A nanobody against an Mth938-like domain-containing protein

The surface we are looking at belongs to an Mth938-like domain-containing protein from Hyphomicrobiales. Our binder, a nanobody of 126 residues, covers a patch formed by the target's N-terminal stretch, several strands and a neighbouring helix. The structures and binding outcomes you will see are all computer predictions, not measurements.

Here is the target: MSHRGSLLCLPDGIWAWEITAAGMIDSASLARVAAQADRIDTLIIGTGGDVWIAPPSLRAGLREQKIVLDTMQTGPAIRTYNVMLGEGRRVAAALIAVP

And here is the starting nanobody: QVQLQESGGGLVQAGGSLRLSCAASGSTSSIYIMGWYRQAPGKEREFVAGILDVGVAGYADSVKGRFTISRDNAKNTVYLQMNSLKPEDTAVYYCAVGLSEPEYIPMPNEGEYDYWGQGTQVTVSS

Co-folded model of the target and the binder:
């Protein structure tokens, strides 16, 4: 049970994200990230509690926009995001909610 | 109704560190966001840092790399670790909390925060 939905943490602010499971992630669900690509070097995807391997085409598409993709479970993703943010890095996060 | 109590302010030499704390009490059942603002003499109040209940943090550009925000949800307490302090960090620091969870969270906007503390003075000497 979770009182919180999934989140996109972007340079312009934090947005509710409609994605509830890692298998739903695609280029369309990351459109807000792509729209701010010139302000982002790294995208961290927090996959909830599940293990997920990003499709090669998704990783390649982000790299074409000069975004390095890293994936992990949501708890570690939040911690990694906060560390990179605190270091002044240009980091964004897409975080699937964990109950 | 939520009451906020800041602590940890004081006088510190440039390059030094301070840790601010802010405890929330009262009707605290769903504090979604906690944050810190500051106001220097003759200037407008500005956002310093914020943190969501799930732990996602955000910072003003002027403090990134030097300040770290954290929170303890069990104690309804937010902390601001301030390192590498500069004279321009001198200000009254205010704790603020928000209870509403909107679809879009512009963390620096004061409208996200429903309750405000009385402030604690931080003075950084050269």
């Amino acid at each position: 049970m979770s009182h919180r939905g999934s989140l996109l943490c972007l340079p312009d602010g934090i947005w509710a994200w409609e994605i509830t499971a890692a298998g739903m992630i695609d280029s369309a669900s990351l459109a807000r990230v792509a729209a701010q690509a010139d302000r982002i070097d790294t995208l961290i995807i927090g996959t909830g509690g599940d293990v997920w391997i990003a499709p090669p085409s998704l990783r390649a598409g982000l790299r074409e926009q000069k975004i390095v993709l890293d994936t992990m479970q949501t708890g570690p993703a939040i911690r990694t995001y906060n560390v990179m943010l605190g270091e002044g890095r240009r980091v964004a996060a897409a975080l699937i909610a964990v109950p | 109704q939520v009451q906020l109590q800041e602590s940890g302010g004081g006088l510190v030499q440039a390059g030094g560190s301070l840790r601010l704390s802010c405890a929330a009490s009262g009707s605290t059942s769903s504090i979604y966001i906690m944050g810190w603002y500051r106001q220097a003499p003759g200037k407008e109040r500005e956002f310093v840092a914020g943190i969501l209940d799930v732990g996602v943090a955000g910072y003003a550009d002027s403090v990134k790399g030097r300040f770290t925000i954290s929170r303890d949800n069990a104690k309804n307490t937010v902390y601001l670790q301030m390192n590498s302090l500069k004279p321009e960090d001198t200000a009254v620091y205010y704790c603020a909390v928000g209870l509403s969870e909107p679809e879009y969270i512009p963390m620096p906007n004061e409208g996200e925060y429903d309750y405000w503390g009385q402030g604690t003075q931080v003075t950084v000497s050269s």

Numbering is sequential along each chain, with no antibody scheme. At the outset, the binder's CDR2 loop lies against target Ile14 and the helix bearing Ile78, Tyr81 and Asn82, while CDR3 runs along target Asp12 to Ala16. All three CDRs meet target Arg4. Every substitution is in the binder, and each candidate is built on the best design so far.

1. We begin with Val56→Met + Glu103→Phe + Tyr104→Phe. Val56, in CDR2, nestles against target Cys9, Ile78 and Tyr81. In CDR3, Glu103 pairs backbones with target Ala16, and Tyr104 covers target Asp12, Gly13 and Trp15, hydrogen-bonding to the Asp12 backbone. Grafting these onto the starting design greatly loosens its predicted grip. No reliable pose emerges, so we cannot assign blame.

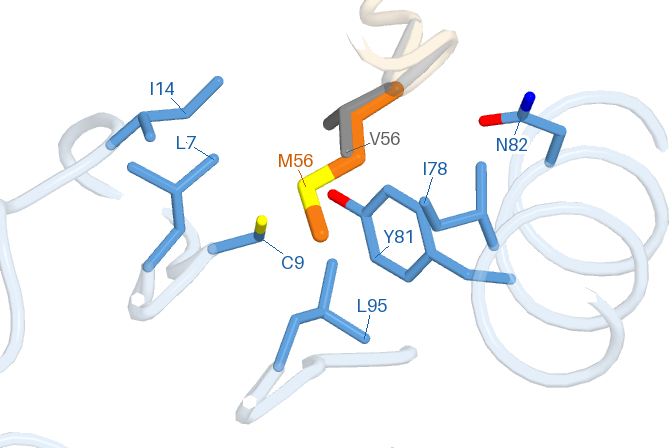
Val56→Met laid onto the earlier design's pose near target Cys9, Ile78 and Tyr81, with the old side chain gray, the new one orange and target residues blue. These views use one predicted model apiece and draw its polar contacts as dashes; a bond that most other predictions lack is treated as absent in the text.

2. Next comes Asp53→Gly, at a CDR2 residue that forms a salt bridge with target Arg4. Here the substitution sharply lowers predicted binding. Glycine makes no lasting contact, and binder Val54 loses Arg4 too. The charge pair probably holds the arginine in place, although glycine may also make the loop floppier.

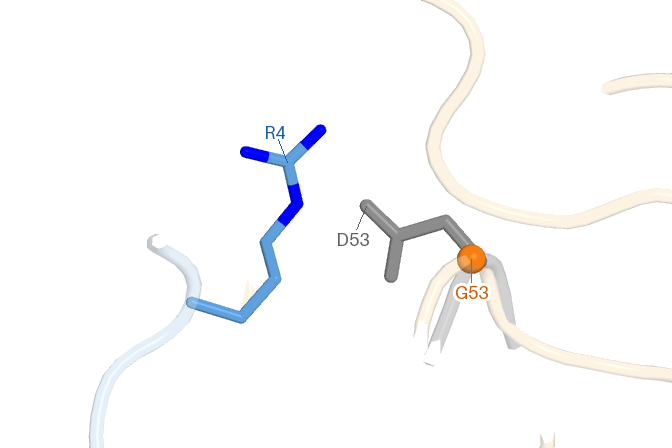
Asp53→Gly beside target Arg4.

3. Now take Tyr32→Phe + Val56→Leu + Ala57→Gln. Tyr32, in CDR1, leans on target Arg4, Val56 touches target Cys9, Ile78 and Tyr81, and Ala57 in CDR2 hydrogen-bonds through its backbone to target Asn82. The binder bearing these is predicted to stick far worse. Phe32 and Gln57 preserve the old contacts, while Leu56 trades target Ile78 for Leu95. Leucine may fit poorly, but it is not tested alone.

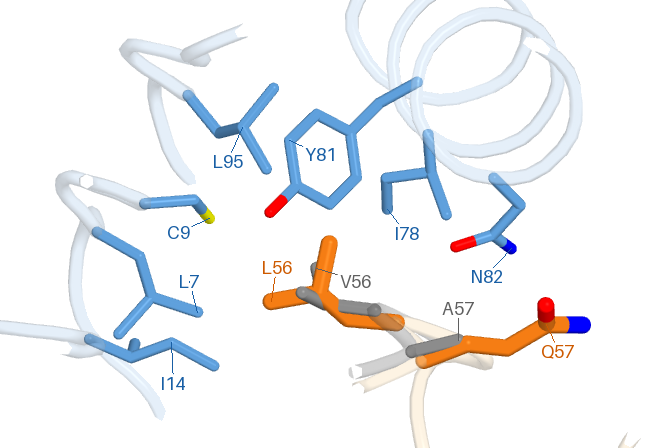
Val56→Leu + Ala57→Gln among target Cys9, Ile78, Tyr81, Asn82 and Leu95.

4. Val54→Ile + Ala57→Lys + Tyr59→Gly all fall in CDR2. Val54 rests on target Arg4 and Ile78, Ala57 bonds to target Asn82, and Tyr59 grazes target Leu85 and Gly86. The combination severely compromises predicted affinity. Positions 54 and 57 keep their partners, but the backbone hydrogen bond from framework Gly65 to target Gly86 disappears, suggesting that this edge of the binder shifts.

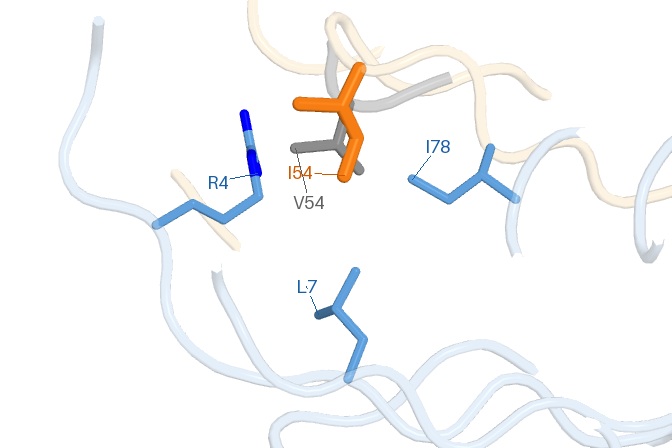
Val54→Ile with target Arg4, Leu7 and Ile78.

5. Consider Gly55→Arg + Glu101→Gln + Tyr104→Asn. Gly55, in CDR2, bonds through its backbone to target Asn82, Glu101 in CDR3 pairs with target Arg4, and Tyr104 spans target Asp12, Gly13 and Trp15. Grafting these in leaves a much looser modelled grip. Arg55 keeps its bond, but the salt bridge goes and Asn104 holds only Trp15. Binder Pro106 gains Trp15, while Ile105 slips off target Ile14 and Gly65 loses its bond, so the damage looks widespread.

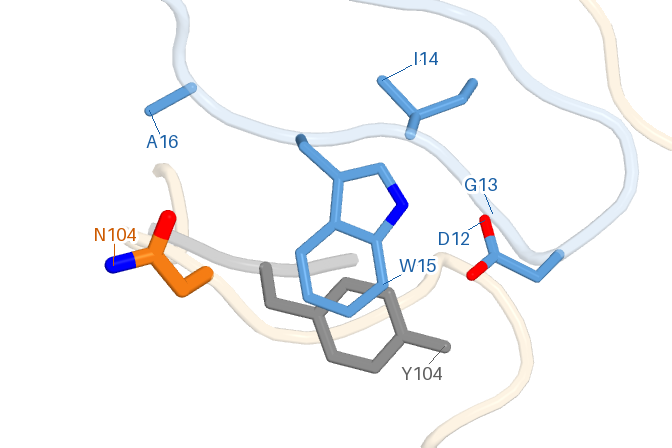
Tyr104→Asn along target Asp12 to Ala16.

6. The next candidate is Leu52→Ile + Gly55→Lys + Tyr104→Arg. Leu52, in CDR2, sits against target Ile14, Gly55 bonds to target Asn82, and Tyr104 lies across target Gly13 and Trp15. Here predicted binding falls steeply. The model finds no convincing pose, which leaves us without contacts to explain the fall.

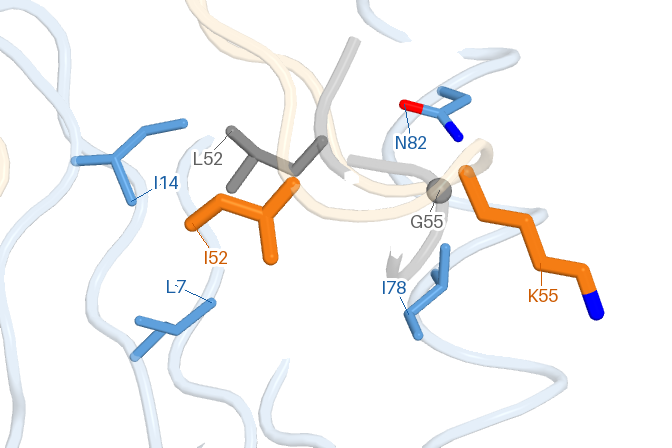
Leu52→Ile + Gly55→Lys near target Leu7, Ile14, Ile78 and Asn82.

7. We turn to a run of CDR3, with Leu99→Tyr + Ser100→Lys + Glu101→Thr. The first two have no lasting target contact, and Glu101 has its salt bridge to target Arg4. The binder bearing these is predicted to stick better, and we carry all three forward. None of the new residues holds the target steadily, so contacts do not explain the gain. Perhaps the loop is better shaped; in any case, this salt bridge appears dispensable.

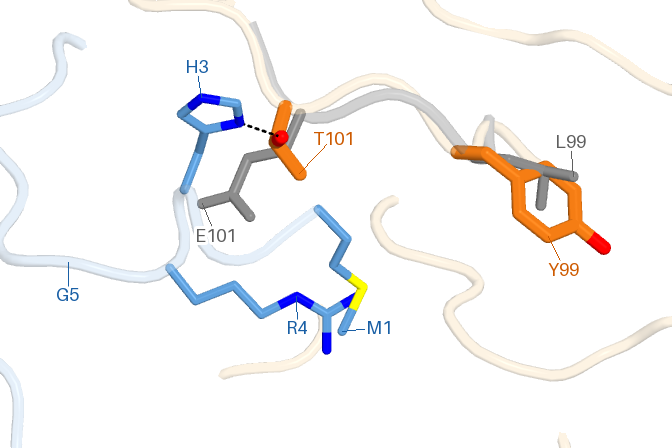
Glu101→Thr + Leu99→Tyr near target Met1, His3, Arg4 and Gly5.

8. Ser30→Gly alters a CDR1 residue that just brushes target Met1 and Arg4. The substitution leaves predicted affinity about the same, and we keep serine. Glycine still skims Arg4, so this peripheral side chain probably contributes little.

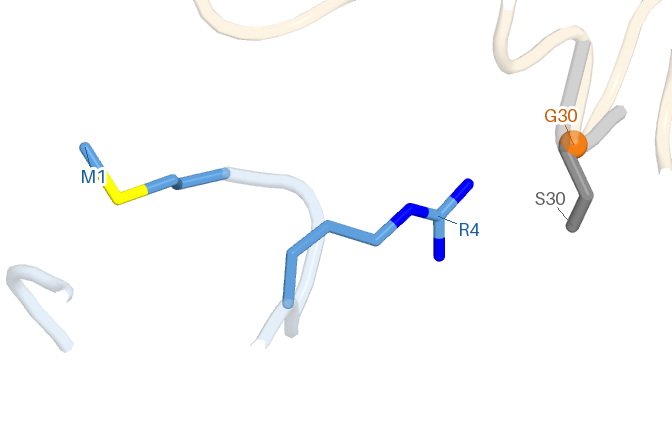
Ser30→Gly near target Met1 and Arg4.

9. Now we have Gly58→Trp + Thr101→Met + Ile105→Trp. Gly58, in CDR2, grazes target Leu85, Thr101 has no steady partner, and Ile105 in CDR3 meets target Ile14 through both side chain and backbone. Grafting these onto the best design so far greatly weakens its predicted hold. All three newcomers press on Ile14, while binder Glu103 loses target Ala16 and Gly65 loses target Gly86. The added bulk plausibly pries those backbone bonds apart.

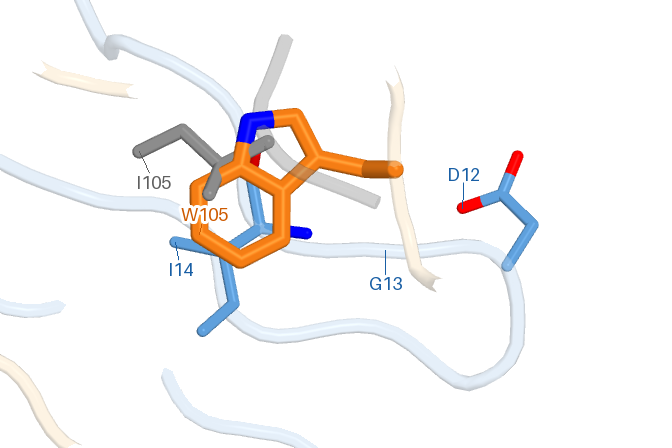
Ile105→Trp against target Asp12, Gly13 and Ile14.

10. Tyr99→Leu + Lys100→Ala + Thr101→Asp revisits three CDR3 positions that lack steady target contacts. Here computed binding drops. Asp101 restores a salt bridge to target Arg4, but binder Val54 leaves target Ile78 and Tyr104 stops resting on target Asp12. The charge pair evidently fails to offset whatever else these substitutions disturb.

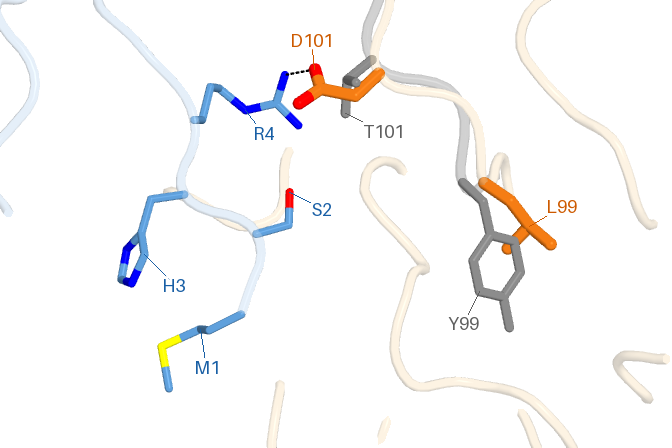
Thr101→Asp + Tyr99→Leu near target Met1 to Arg4.

11. Take Leu52→Ile + Val56→Ile + Tyr104→Arg, where the old residues touch, respectively, target Ile14, the hollow around target Cys9, and target Asp12, Gly13 and Trp15. This binder is expected to stick far worse than the best design so far. Ile52 keeps Ile14, and Ile56 adds target Ile14 and Leu95. Arg104 retains the hydrogen bond but lies only against Trp15, and contact weakens at target Ile78 and Ala16. Losing the ring may matter, though we cannot separate the three.

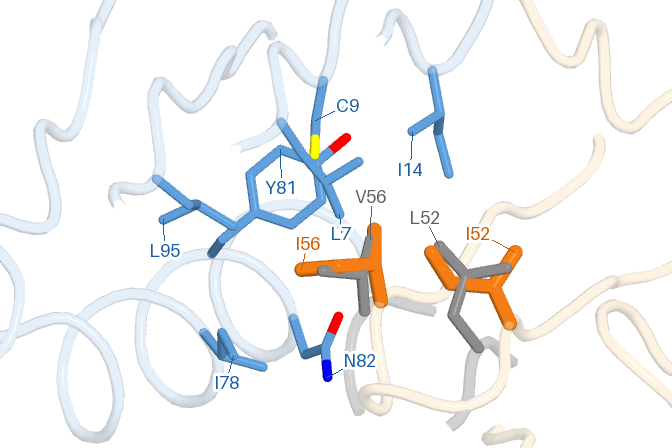
Val56→Ile + Leu52→Ile among target Cys9, Ile14, Ile78, Tyr81 and Leu95.

12. Thr101→Ile changes a single CDR3 residue with no firm partner on the target. The substitution reduces predicted affinity. Isoleucine does reach target Arg4, so an extra contact is no guarantee of a gain. A small, uncharged, polar side chain may better suit this spot.

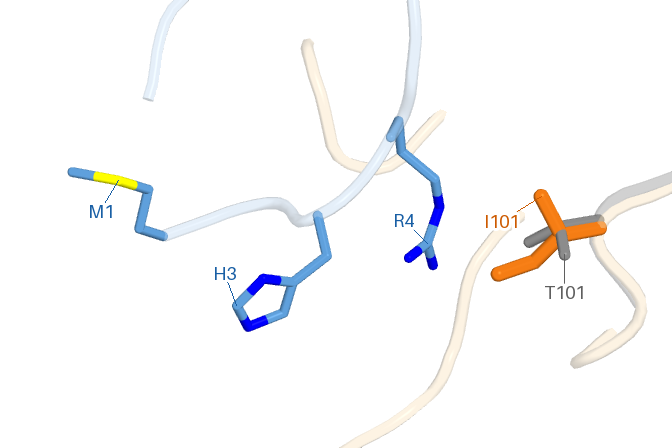
Thr101→Ile near target Met1, His3 and Arg4.

13. Next is Glu103→Leu. This CDR3 glutamate rests on target Ala16 and pairs with its backbone, while lying near the like charge of target Glu18. Grafting in leucine loosens the predicted grip considerably. The backbone bond survives, but the snug contact with Ala16 does not. That fit, or glutamate's polarity, seems to outweigh any relief from repulsion.

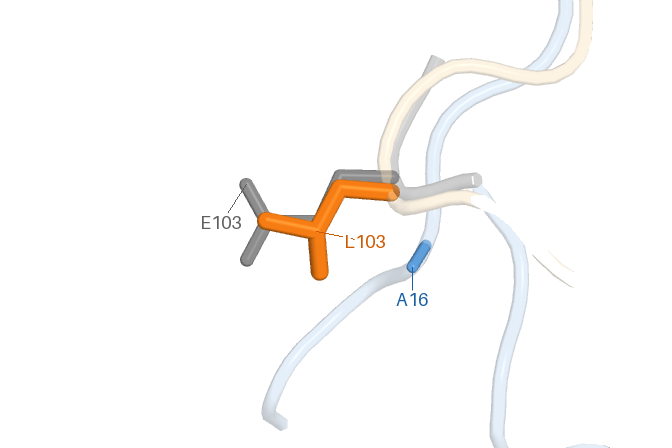
Glu103→Leu beside target Ala16.

14. Glu112→Leu lies later in CDR3, at a position with no lasting target contact. Here the substitution raises predicted binding, and it joins the best design so far. Leucine stays clear of the target too, so the contacts offer no explanation. An indirect effect on loop shape or overall charge is possible.

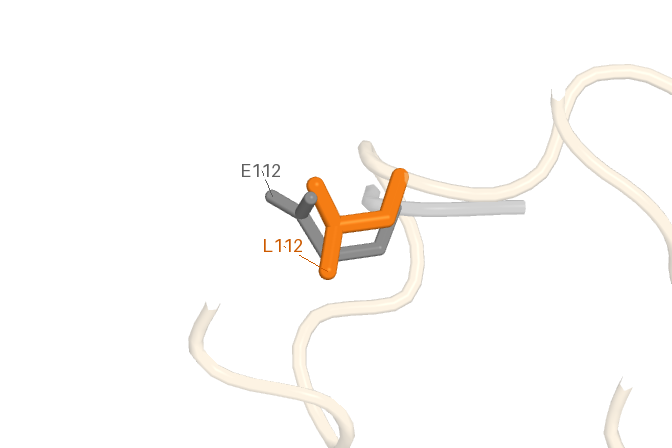
Glu112→Leu, with no target residue near enough to draw.

15. Consider Asp53→Gln + Val56→Met + Ile105→Met. Asp53 pairs with target Arg4, Val56 sits among target Cys9, Ile78 and Tyr81, and Ile105 holds target Ile14. The binder bearing these sticks far worse in the model. Gln53 lets go of Arg4, Met56 adds target Leu95, and Met105 keeps only its backbone bond. Binder Val54 and Gly65 also lose their partners. The missing charge is a likely contributor, given candidate 2.

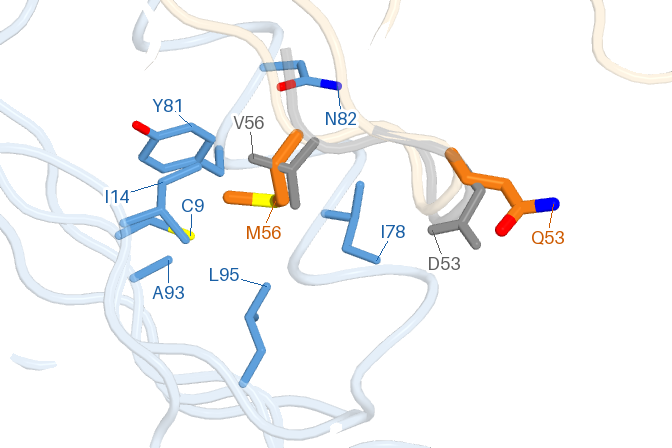
Val56→Met + Asp53→Gln, shown with target Cys9, Ile78, Tyr81 and Leu95.

16. Tyr104→Met replaces just the CDR3 ring that covers target Asp12, Gly13 and Trp15 and bonds to the Asp12 backbone. The substitution badly compromises predicted affinity. Methionine keeps only Trp15. Tyrosine's flat ring and hydroxyl probably serve together, which fits the poor showing of candidates with phenylalanine, asparagine or arginine here.

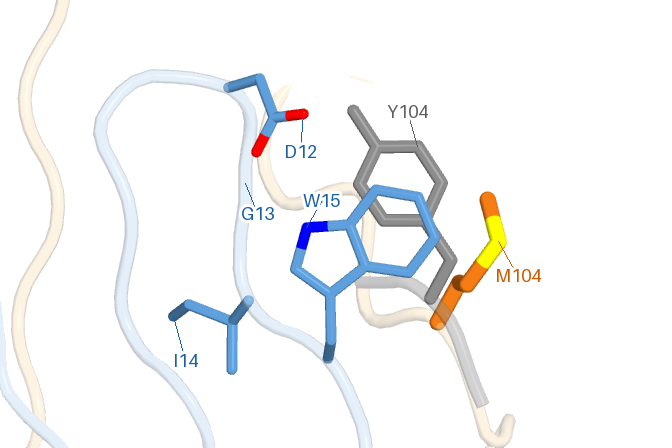
Tyr104→Met with target Asp12, Gly13, Ile14 and Trp15.

17. Now Tyr59→Gln, at a CDR2 residue that by this stage leans on target Leu85. Grafting it onto the best design so far leaves the predicted grip roughly unchanged, and tyrosine stays. Glutamine only skims target Leu85 and Gly86, suggesting that this rim position does not need a ring.

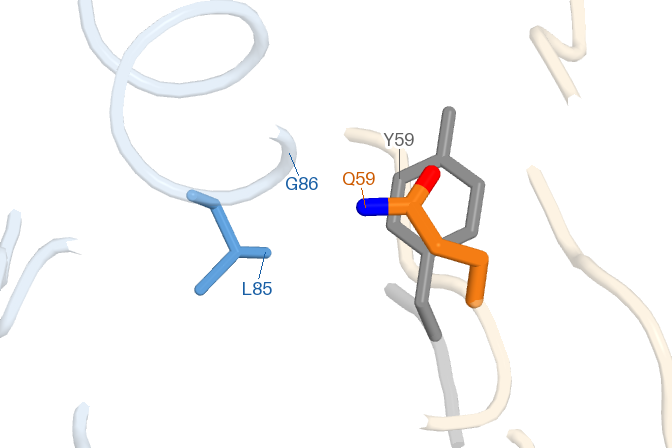
Tyr59→Gln beside target Leu85 and Gly86.

18. In Leu52→Asp + Gly58→Tyr + Met107→Leu, the old Leu52 and CDR3's Met107 both touch target Ile14, while Gly58 brushes target Leu85. Here predicted binding plunges, and no dependable pose remains. A charge against nonpolar Ile14 could be costly, as could bulk at position 58, but neither is isolated.

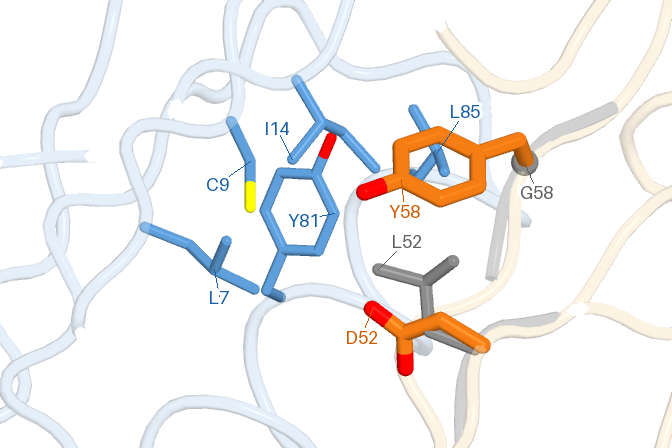
Leu52→Asp + Gly58→Tyr laid onto the earlier design's pose, near target Ile14, Tyr81 and Leu85.

19. Take Ser30→Gln + Asp53→Trp + Val56→Leu. Ser30 grazes target Arg4, Asp53 forms the salt bridge with it, and Val56 touches target Cys9, Ile78 and Tyr81. The binder bearing these is predicted to stick far worse. Gln30 still just brushes Arg4, Trp53 lies against it without a countercharge, and Leu56 again exchanges target Ile78 for Leu95. Either of the latter two could account for the loss.

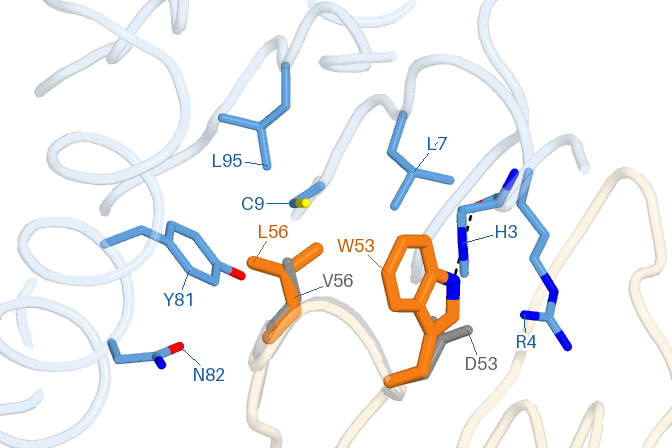
Val56→Leu + Asp53→Trp with target Arg4, Cys9, Tyr81 and Leu95.

Our best design overall is therefore candidate 14, carrying Leu99→Tyr + Ser100→Lys + Glu101→Thr + Glu112→Leu. It is predicted to bind far better than the start, with a confidently modelled interface in which Thr101 now rests against target Ser2.

Here is its sequence: QVQLQESGGGLVQAGGSLRLSCAASGSTSSIYIMGWYRQAPGKEREFVAGILDVGVAGYADSVKGRFTISRDNAKNTVYLQMNSLKPEDTAVYYCAVGYKTPEYIPMPNEGLYDYWGQGTQVTVSS

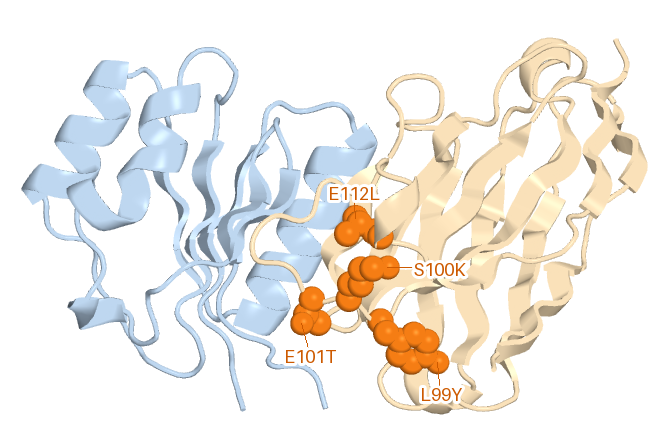
The whole final complex, with the target pale blue, the binder pale orange and the side chains that differ from the start as orange spheres.

So what does this target want? The predictions favor an acidic residue at binder position 53 facing target Arg4, tyrosine at 104 across target Asp12, Gly13 and Trp15, and glutamate at 103 on target Ala16. Replacing any of these alone is very costly in the model. They also favor keeping nonpolar Leu52, Ile105 and Met107 around target Ile14, and compact valines at 54 and 56 by the target's helix, though that evidence comes only from combined substitutions. Backbone hydrogen bonds complete the interface, from binder 55 and 57 to target Asn82, 65 to Gly86, 103 to Ala16 and 105 to Ile14.

Binder positions 30 and 59 look more forgiving, and threonine is favored over isoleucine at 101. The predictions argue against crowding target Ile14 with large rings or adding contacts at the expense of existing ones. The gains they show come from CDR3 positions that hardly meet the target, with the core of the interface left in place.